The target is a DUF2188 domain-containing protein from Luteimonas.

Target sequence: MVRELIEVEASGDGWLVRGEGAALSCATKLQAIEQAHTLASRRYVETGRPTAVRVPVVGGMAVIVGACG

Starting nanobody, numbered sequentially along the chain: QVQLVESGGGSVQAGGSLRLSCAASGSVGIIVMTGWFRQAPGKEREGVAALLRFFGFKYYANSVKGRFTVSLDNAKNTVYLQMNSLKPEDTALYYCAAALRFSFGRLEASKYDYWGQGTQVTVSA

This is the structural model for those sequences.
């Protein structure tokens, strides 16, 4: 895989931000998307690997909403 | 642990151009967003432009769209604000700000962690 994905997922009553070796729970989707962008930026700085944020949309699909590198 | 120093302010006639610079030093690798804000006498500070450092996303207040451009020179850790077609109402003290976290409130001052001292821009009729 060339690009590391940071995934936003619904999880129970809240939302989960998942990356390689990391997970973070958020109360709202908006907070999760914000945290995902912060994580993607920090992972890019730490590893030098390109990253992206992927978010579910209405209709059940997930889309890339931002990318570093 | 981030310091920001603005430069490039000055006086110009309406219709003119200026380029502001924001040089960042210290722990610059942790900056996620850089924003430009301005405050005219007797008014509240307002967001003008913002840039997400690694994503390439740029945001502008409606009052400056099409006239102002924000950009980054990553090698110099310097963010620029190119201001064209300046109007007297652009007269203000312009601040550079940096945030360590991404926020959809890109033009909200409360989302920014570090601030420069400001550079004055004066546009005469």
């Amino acid at each position: 895989m060339v690009r590391e994905l940071i995934e936003v997922e619904a999880s129970g009553d809240g939302w989960l931000v998942r990356g390689e070796g990391a997970a973070l729970s958020c109360a709202t989707k908006l907070q999760a998307i914000e945290q995902a962008h912060t994580l993607a930026s920090r992972r890019y700085v730490e590893t030098g690997r390109p990253t992206a944020v992927r978010v579910p949309v209405v209709g059940g699909m997930a889309v890339i909403v931002g990318a570093c590198g | 642990q981030v310091q920001l120093v603005e430069s490039g302010g000055g006086s110009v006639q309406a219709g003119g151009s200026l380029r502001l610079s924001c040089a960042a030093s210290g722990s610059v690798g942790i900056i996620v967003m850089t924003g430009w804000f301005r405050q005219a006498p007797g008014k509240e500070r307002e967001g003008v432009a913002a840039l997400l450092r690694f994503f390439g996303f740029k945001y502008y207040a409606n009052s400056v769209k099409g006239r102002f451009t924000v950009s980054l020179d990553n090698a110099k850790n310097t963010v620029y604000l190119q201001m064209n077609s300046l109007k007297p109402e652009d007269t203000a003290l312009y601040y550079c700000a940096a945030a360590l976290r991404f926020s959809f409130g890109r033009l909200e001052a409360s989302k920014y962690d570090y601030w420069g001292q400001g550079t004055q821009v004066t546009v005469s009729a």

Every structure and every effect on binding we discuss is computed, not measured.

## Round 1: Position 102

We begin with Phe102→Arg in the binder's CDR3 loop, and computed binding goes down sharply. The phenylalanine rests against Glu34 and His37 on a target helix, while its backbone hydrogen-bonds to the target's Thr38. With arginine, the binder cannot be placed reliably. You might expect a positive charge to suit Glu34, but the flat ring seems to matter more.

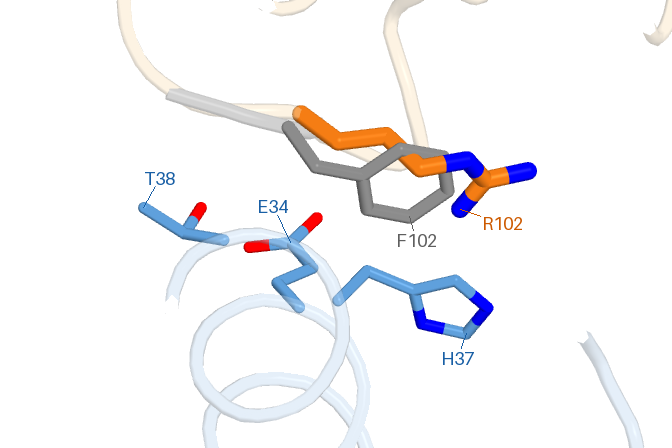
Phe102→Arg overlaid on the earlier pose, with the old side chain gray, the new one orange, and target residues Glu34, His37 and Thr38 blue. These views use one predicted model apiece and draw its polar contacts as dashes; a bond that most other predictions lack is treated as absent in the text.

## Round 2: Position 54

Phe54→Leu, in CDR2, is expected to give a much weaker binder. The original ring lies against the target's Ser41, Tyr44, Val45 and Cys68, bridging helix and strand. The variant has no dependable binding geometry. Leucine is also hydrophobic, so perhaps it is too small or differently shaped.

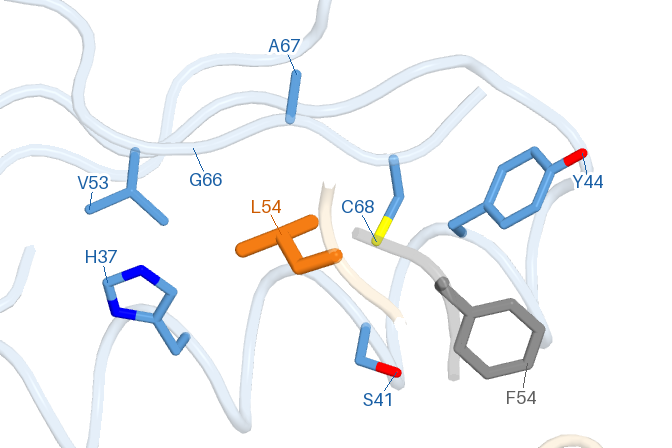
Phe54→Leu among target residues including Ser41, Tyr44 and Cys68.

## Round 3: Positions 54 and 100

Phe54→Leu + Leu100→Glu underperforms badly in silico. The binder's Leu100 makes a backbone hydrogen bond to the target's Arg42, so glutamate could bring an opposite charge nearby. But the complex is again uncertain, and losing Phe54 may be explanation enough.

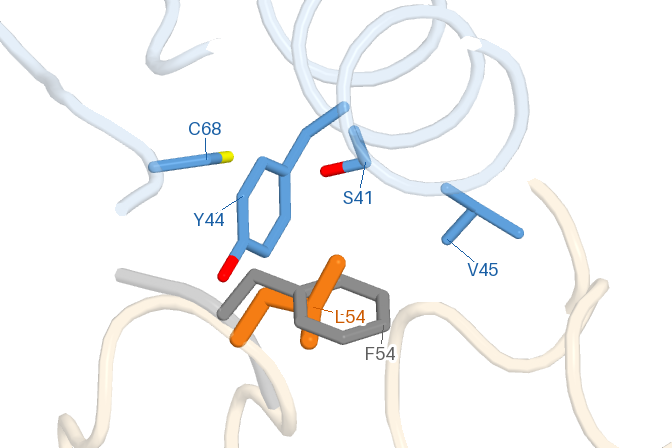
Phe54→Leu beside the target's Ser41, Tyr44, Val45 and Cys68.

## Round 4: Three phenylalanines

Phe54→Glu + Phe55→Leu + Phe102→Gly is predicted to diminish binding greatly. We have met two of these rings; the third, Phe55, covers the target's His37 and strand residues Gly66, Ala67 and Cys68. Without all three, no convincing arrangement emerges, and we cannot apportion the loss.

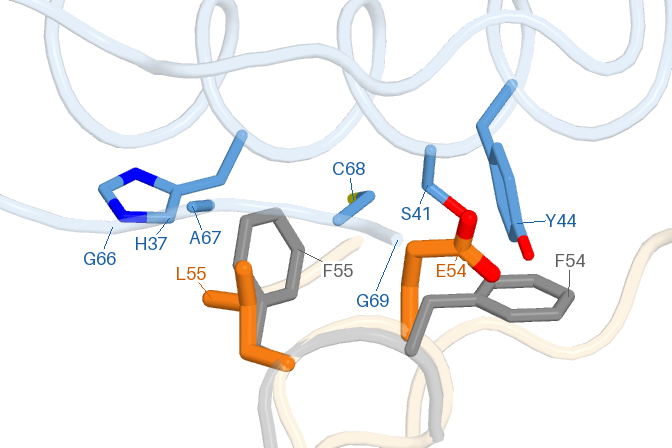
Phe54→Glu + Phe55→Leu overlaid on the earlier pose, near target residues including His37, Tyr44 and Cys68.

## Round 5: Position 54

With Phe54→Met, computed binding falls steeply. Methionine is long, flexible and hydrophobic, yet the contacts around the target's Tyr44 and Cys68 can no longer be assigned with confidence. Taken with leucine, this suggests that the site prefers a broad, rigid ring.

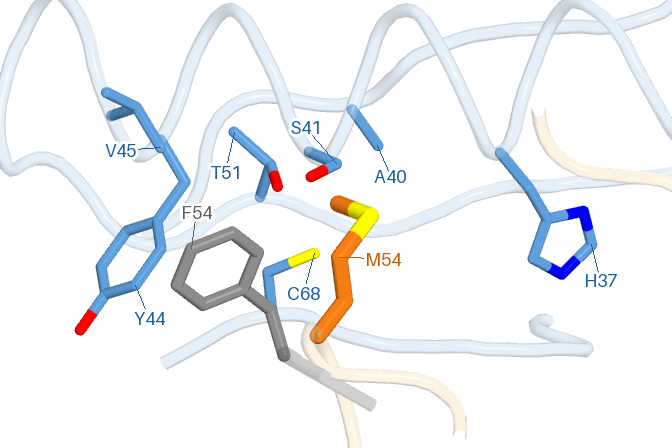
Phe54→Met overlaid on the earlier pose, near target residues including Ser41, Tyr44, Val45 and Cys68.

## Round 6: Position 103

Ser103→Asn, in CDR3, is expected to make a weaker binder. Both residues only graze the target's Glu34, so the contacts do not explain the drop.

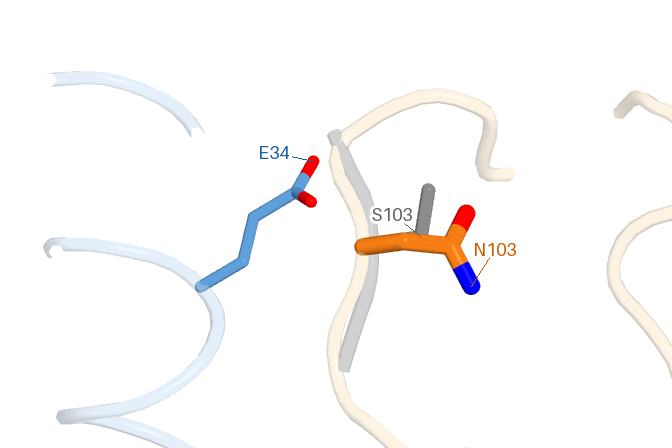
Ser103→Asn next to the target's Glu34.

## Round 7: Position 102

Phe102→Lys underperforms by a wide margin in silico. The ring's fit against the target's Glu34 and His37 gives way to an uncertain placement. As with arginine, a flexible, positive side chain appears to be a poor substitute for an aromatic face.

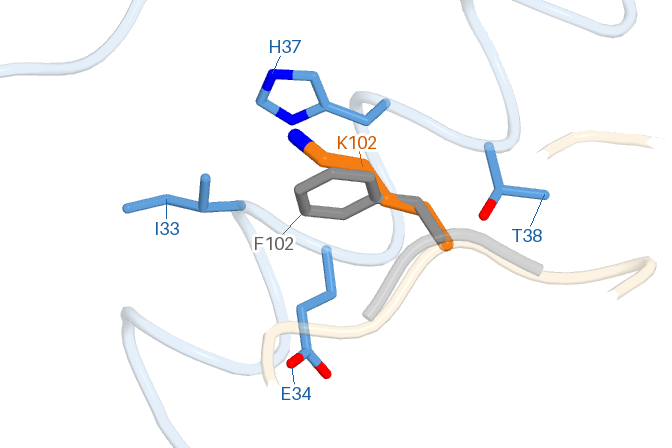
Phe102→Lys overlaid on the earlier pose, with the target's Ile33, Glu34, His37 and Thr38.

## Round 8: Positions 55, 100 and 101

Now take Phe55→Thr + Leu100→Trp + Arg101→Asn: computed binding goes far down. Replacing Arg101 removes a like charge near the target's Arg42, but tryptophan adds bulk there, and threonine gives up the ring over the target's strand. We get no trustworthy complex and cannot single out a cause. The starting design remains the running best.

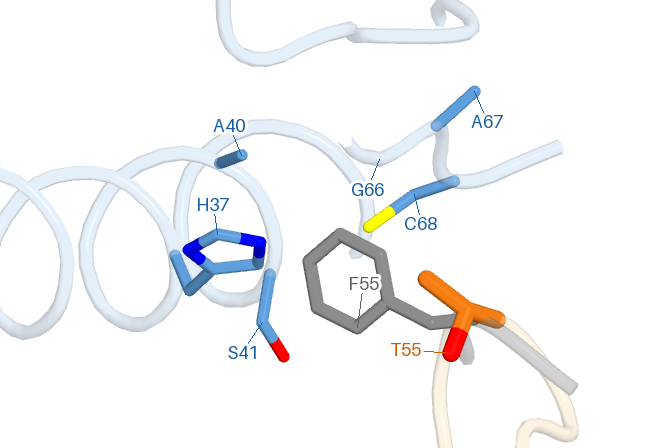
Phe55→Thr overlaid on the earlier pose, near target residues including His37, Gly66, Ala67 and Cys68.

## Round 9: Position 58

Lys58→Thr, in CDR2, is predicted to boost binding. A long, positive side chain becomes short and neutral, but neither touches the target consistently, so the contacts offer no reason. We carry Thr58 forward.

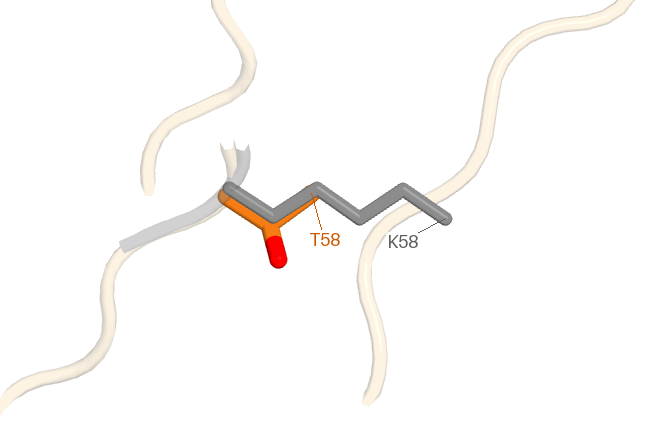
Lys58→Thr, with no target residue near enough to draw.

## Round 10: Position 30

Ile30→Tyr, in CDR1, outperforms the running best in silico. Isoleucine has no lasting contact, whereas tyrosine reaches the target's Val45, and the binder's Phe55 picks up contact with the target's Ser41. The larger side chain plausibly covers more of the helix. Tyr30 stays.

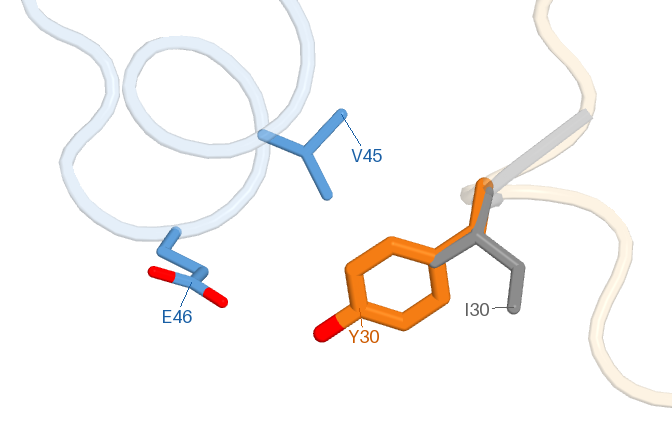
Ile30→Tyr with the target's Val45 and Glu46.

## Round 11: Positions 102 and 105

With Phe102→Tyr + Gly105→Asp, computed binding goes down. Tyrosine preserves the contacts with the target's Glu34 and His37 and the backbone bond to Thr38. Aspartate loses glycine's light touch on Glu34, and the binder's Phe55 loses the target's Ser41. The cost could come from the added hydroxyl or from placing an acid near Glu34. We keep neither change.

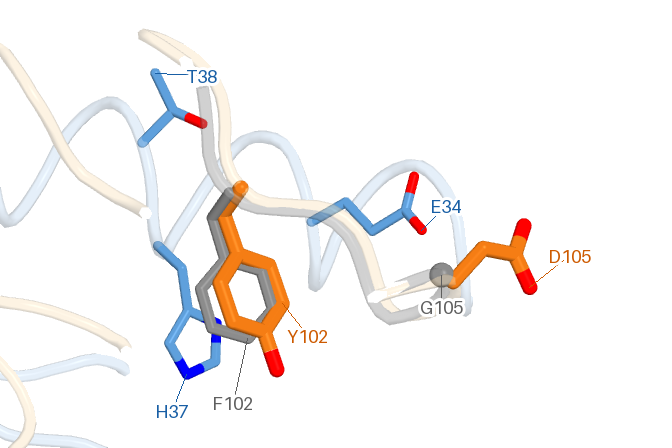
Phe102→Tyr + Gly105→Asp beside the target's Glu34, His37 and Thr38.

## Round 12: Position 102

Phe102→Glu is expected to yield a far weaker binder. The ring against the target's Glu34 and His37 is gone, and the binder's position becomes unclear. Repulsion from Glu34 may contribute, but positive residues also fare poorly here, so the missing ring is the likelier common cause.

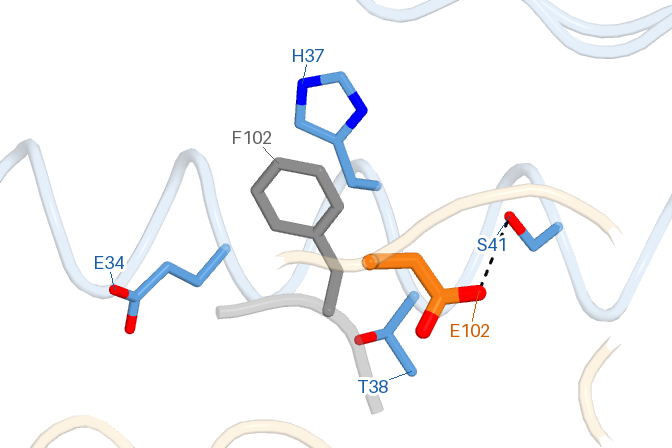
Phe102→Glu with the target's Glu34, His37, Thr38 and Ser41.

## Round 13: Positions 29 and 100

For Gly29→Lys + Leu100→Glu, computed binding goes up. Lysine settles against the target's Val45, which glycine only brushes, presumably using its hydrocarbon stem. Position 100 now just skims the target's Thr38 and Arg42, whether leucine or glutamate, so we cannot claim a salt bridge.

Elsewhere, the binder's Tyr30 gains a hydrogen bond to the target's Glu46, and the binder's Arg101 loses contact with the target's Thr38. Either change could be responsible for the gain, and both join the running best.

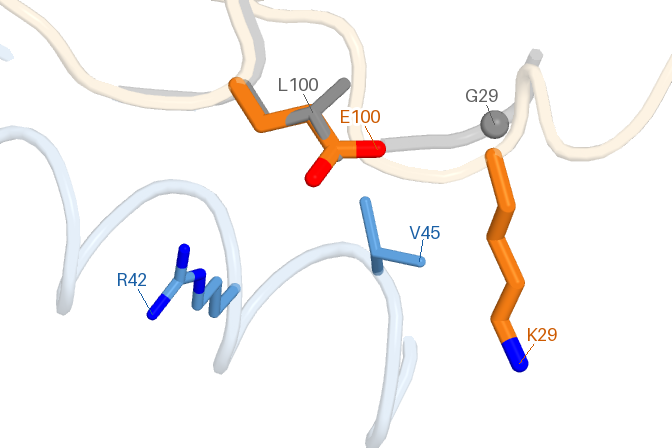
Gly29→Lys + Leu100→Glu with the target's Arg42 and Val45.

## Round 14: Positions 106 and 111

Arg106→Ala + Lys111→Arg leaves computed binding about level. In CDR3, position 106 makes no sustained contact either way, and Arg111 gains only a glancing one with the target's Glu34. Both seem peripheral, and the running best stands.

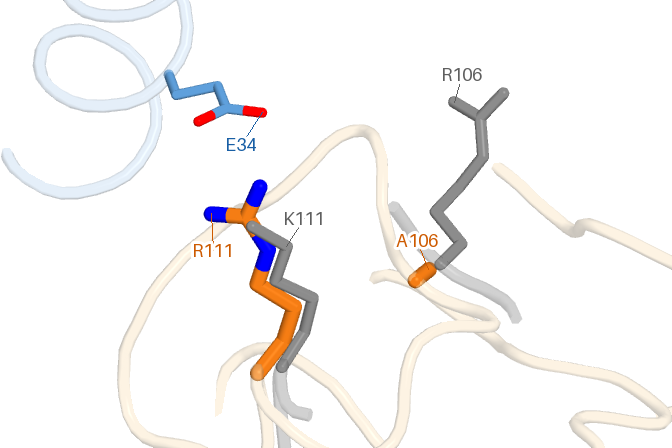
Arg106→Ala + Lys111→Arg with the target's Glu34.

## Round 15: Position 55

Phe55→Tyr is predicted to diminish binding. Tyrosine still lies against the target's His37, Ala67 and Cys68 and even hydrogen-bonds to His37, but it loses Ser41 and Gly66. The new bond apparently does not repay the poorer fit, so we keep phenylalanine.

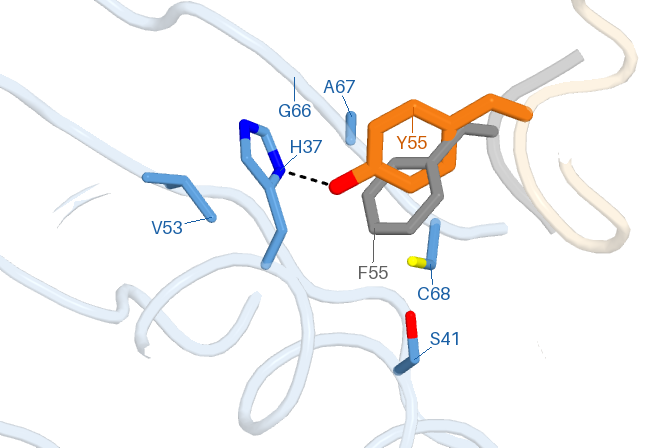
Phe55→Tyr among target residues including His37, Ser41, Gly66, Ala67 and Cys68.

## Round 16: Positions 34, 52 and 106

Thr34→Leu + Leu52→Ser + Arg106→Ala, one change in each of the binder's CDRs, outperforms the running best in silico. None of these positions holds a contact with the target, before or after. However, the binder's Val32 now meets the target's Ser41, while Phe55 lets go of it, which hints at an indirect shift in the loops. No change is isolated, and we keep all three.

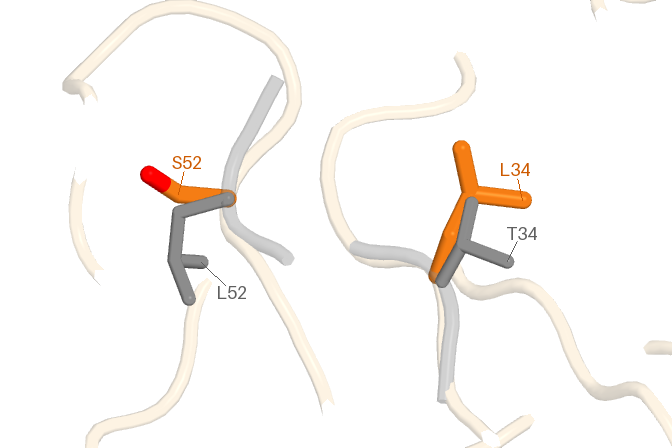
Thr34→Leu + Leu52→Ser, with no target residue near enough to draw.

## What this target wants

The best design overall carries Gly29→Lys + Ile30→Tyr + Thr34→Leu + Leu52→Ser + Lys58→Thr + Leu100→Glu + Arg106→Ala. Its interface is confidently modelled, and it is expected to be a much stronger binder than the start.

Final sequence: QVQLVESGGGSVQAGGSLRLSCAASGSVKYIVMLGWFRQAPGKEREGVAALSRFFGFTYYANSVKGRFTVSLDNAKNTVYLQMNSLKPEDTALYYCAAAERFSFGALEASKYDYWGQGTQVTVSA

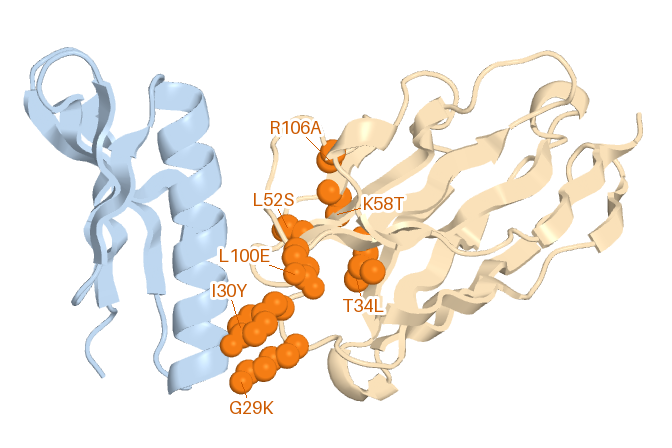
The final complex, with the target pale blue, the binder pale orange, and side chains that differ from the start as orange spheres.

The predictions favor an aromatic core laid along the target's helix and neighboring strand. The binder's Phe54 covers the target's Ser41, Tyr44, Val45 and Cys68, and its Phe55 covers His37 and Gly66 through Cys68. In CDR3, Phe102 lies on the target's Glu34 and His37, with a backbone bond to Thr38. The binder's Phe104, never varied, covers the target's Leu30, Ile33 and Glu34; both its backbone and the neighboring Ser103 hydrogen-bond to that glutamate.

At the edge, the predictions favor CDR1 side chains that reach the helix: Tyr30 against the target's Arg42 and Glu46, with a hydrogen bond to the latter, accompanied by Lys29 on Val45 and Val32 on Ser41. Some predicted gains also come from positions without direct contacts.

In the binder, they disfavor non-aromatic replacements at 54, even leucine or methionine, as well as either charge at 102, tyrosine at 55 and asparagine at 103. The favored approach is to keep the phenylalanines and build around them.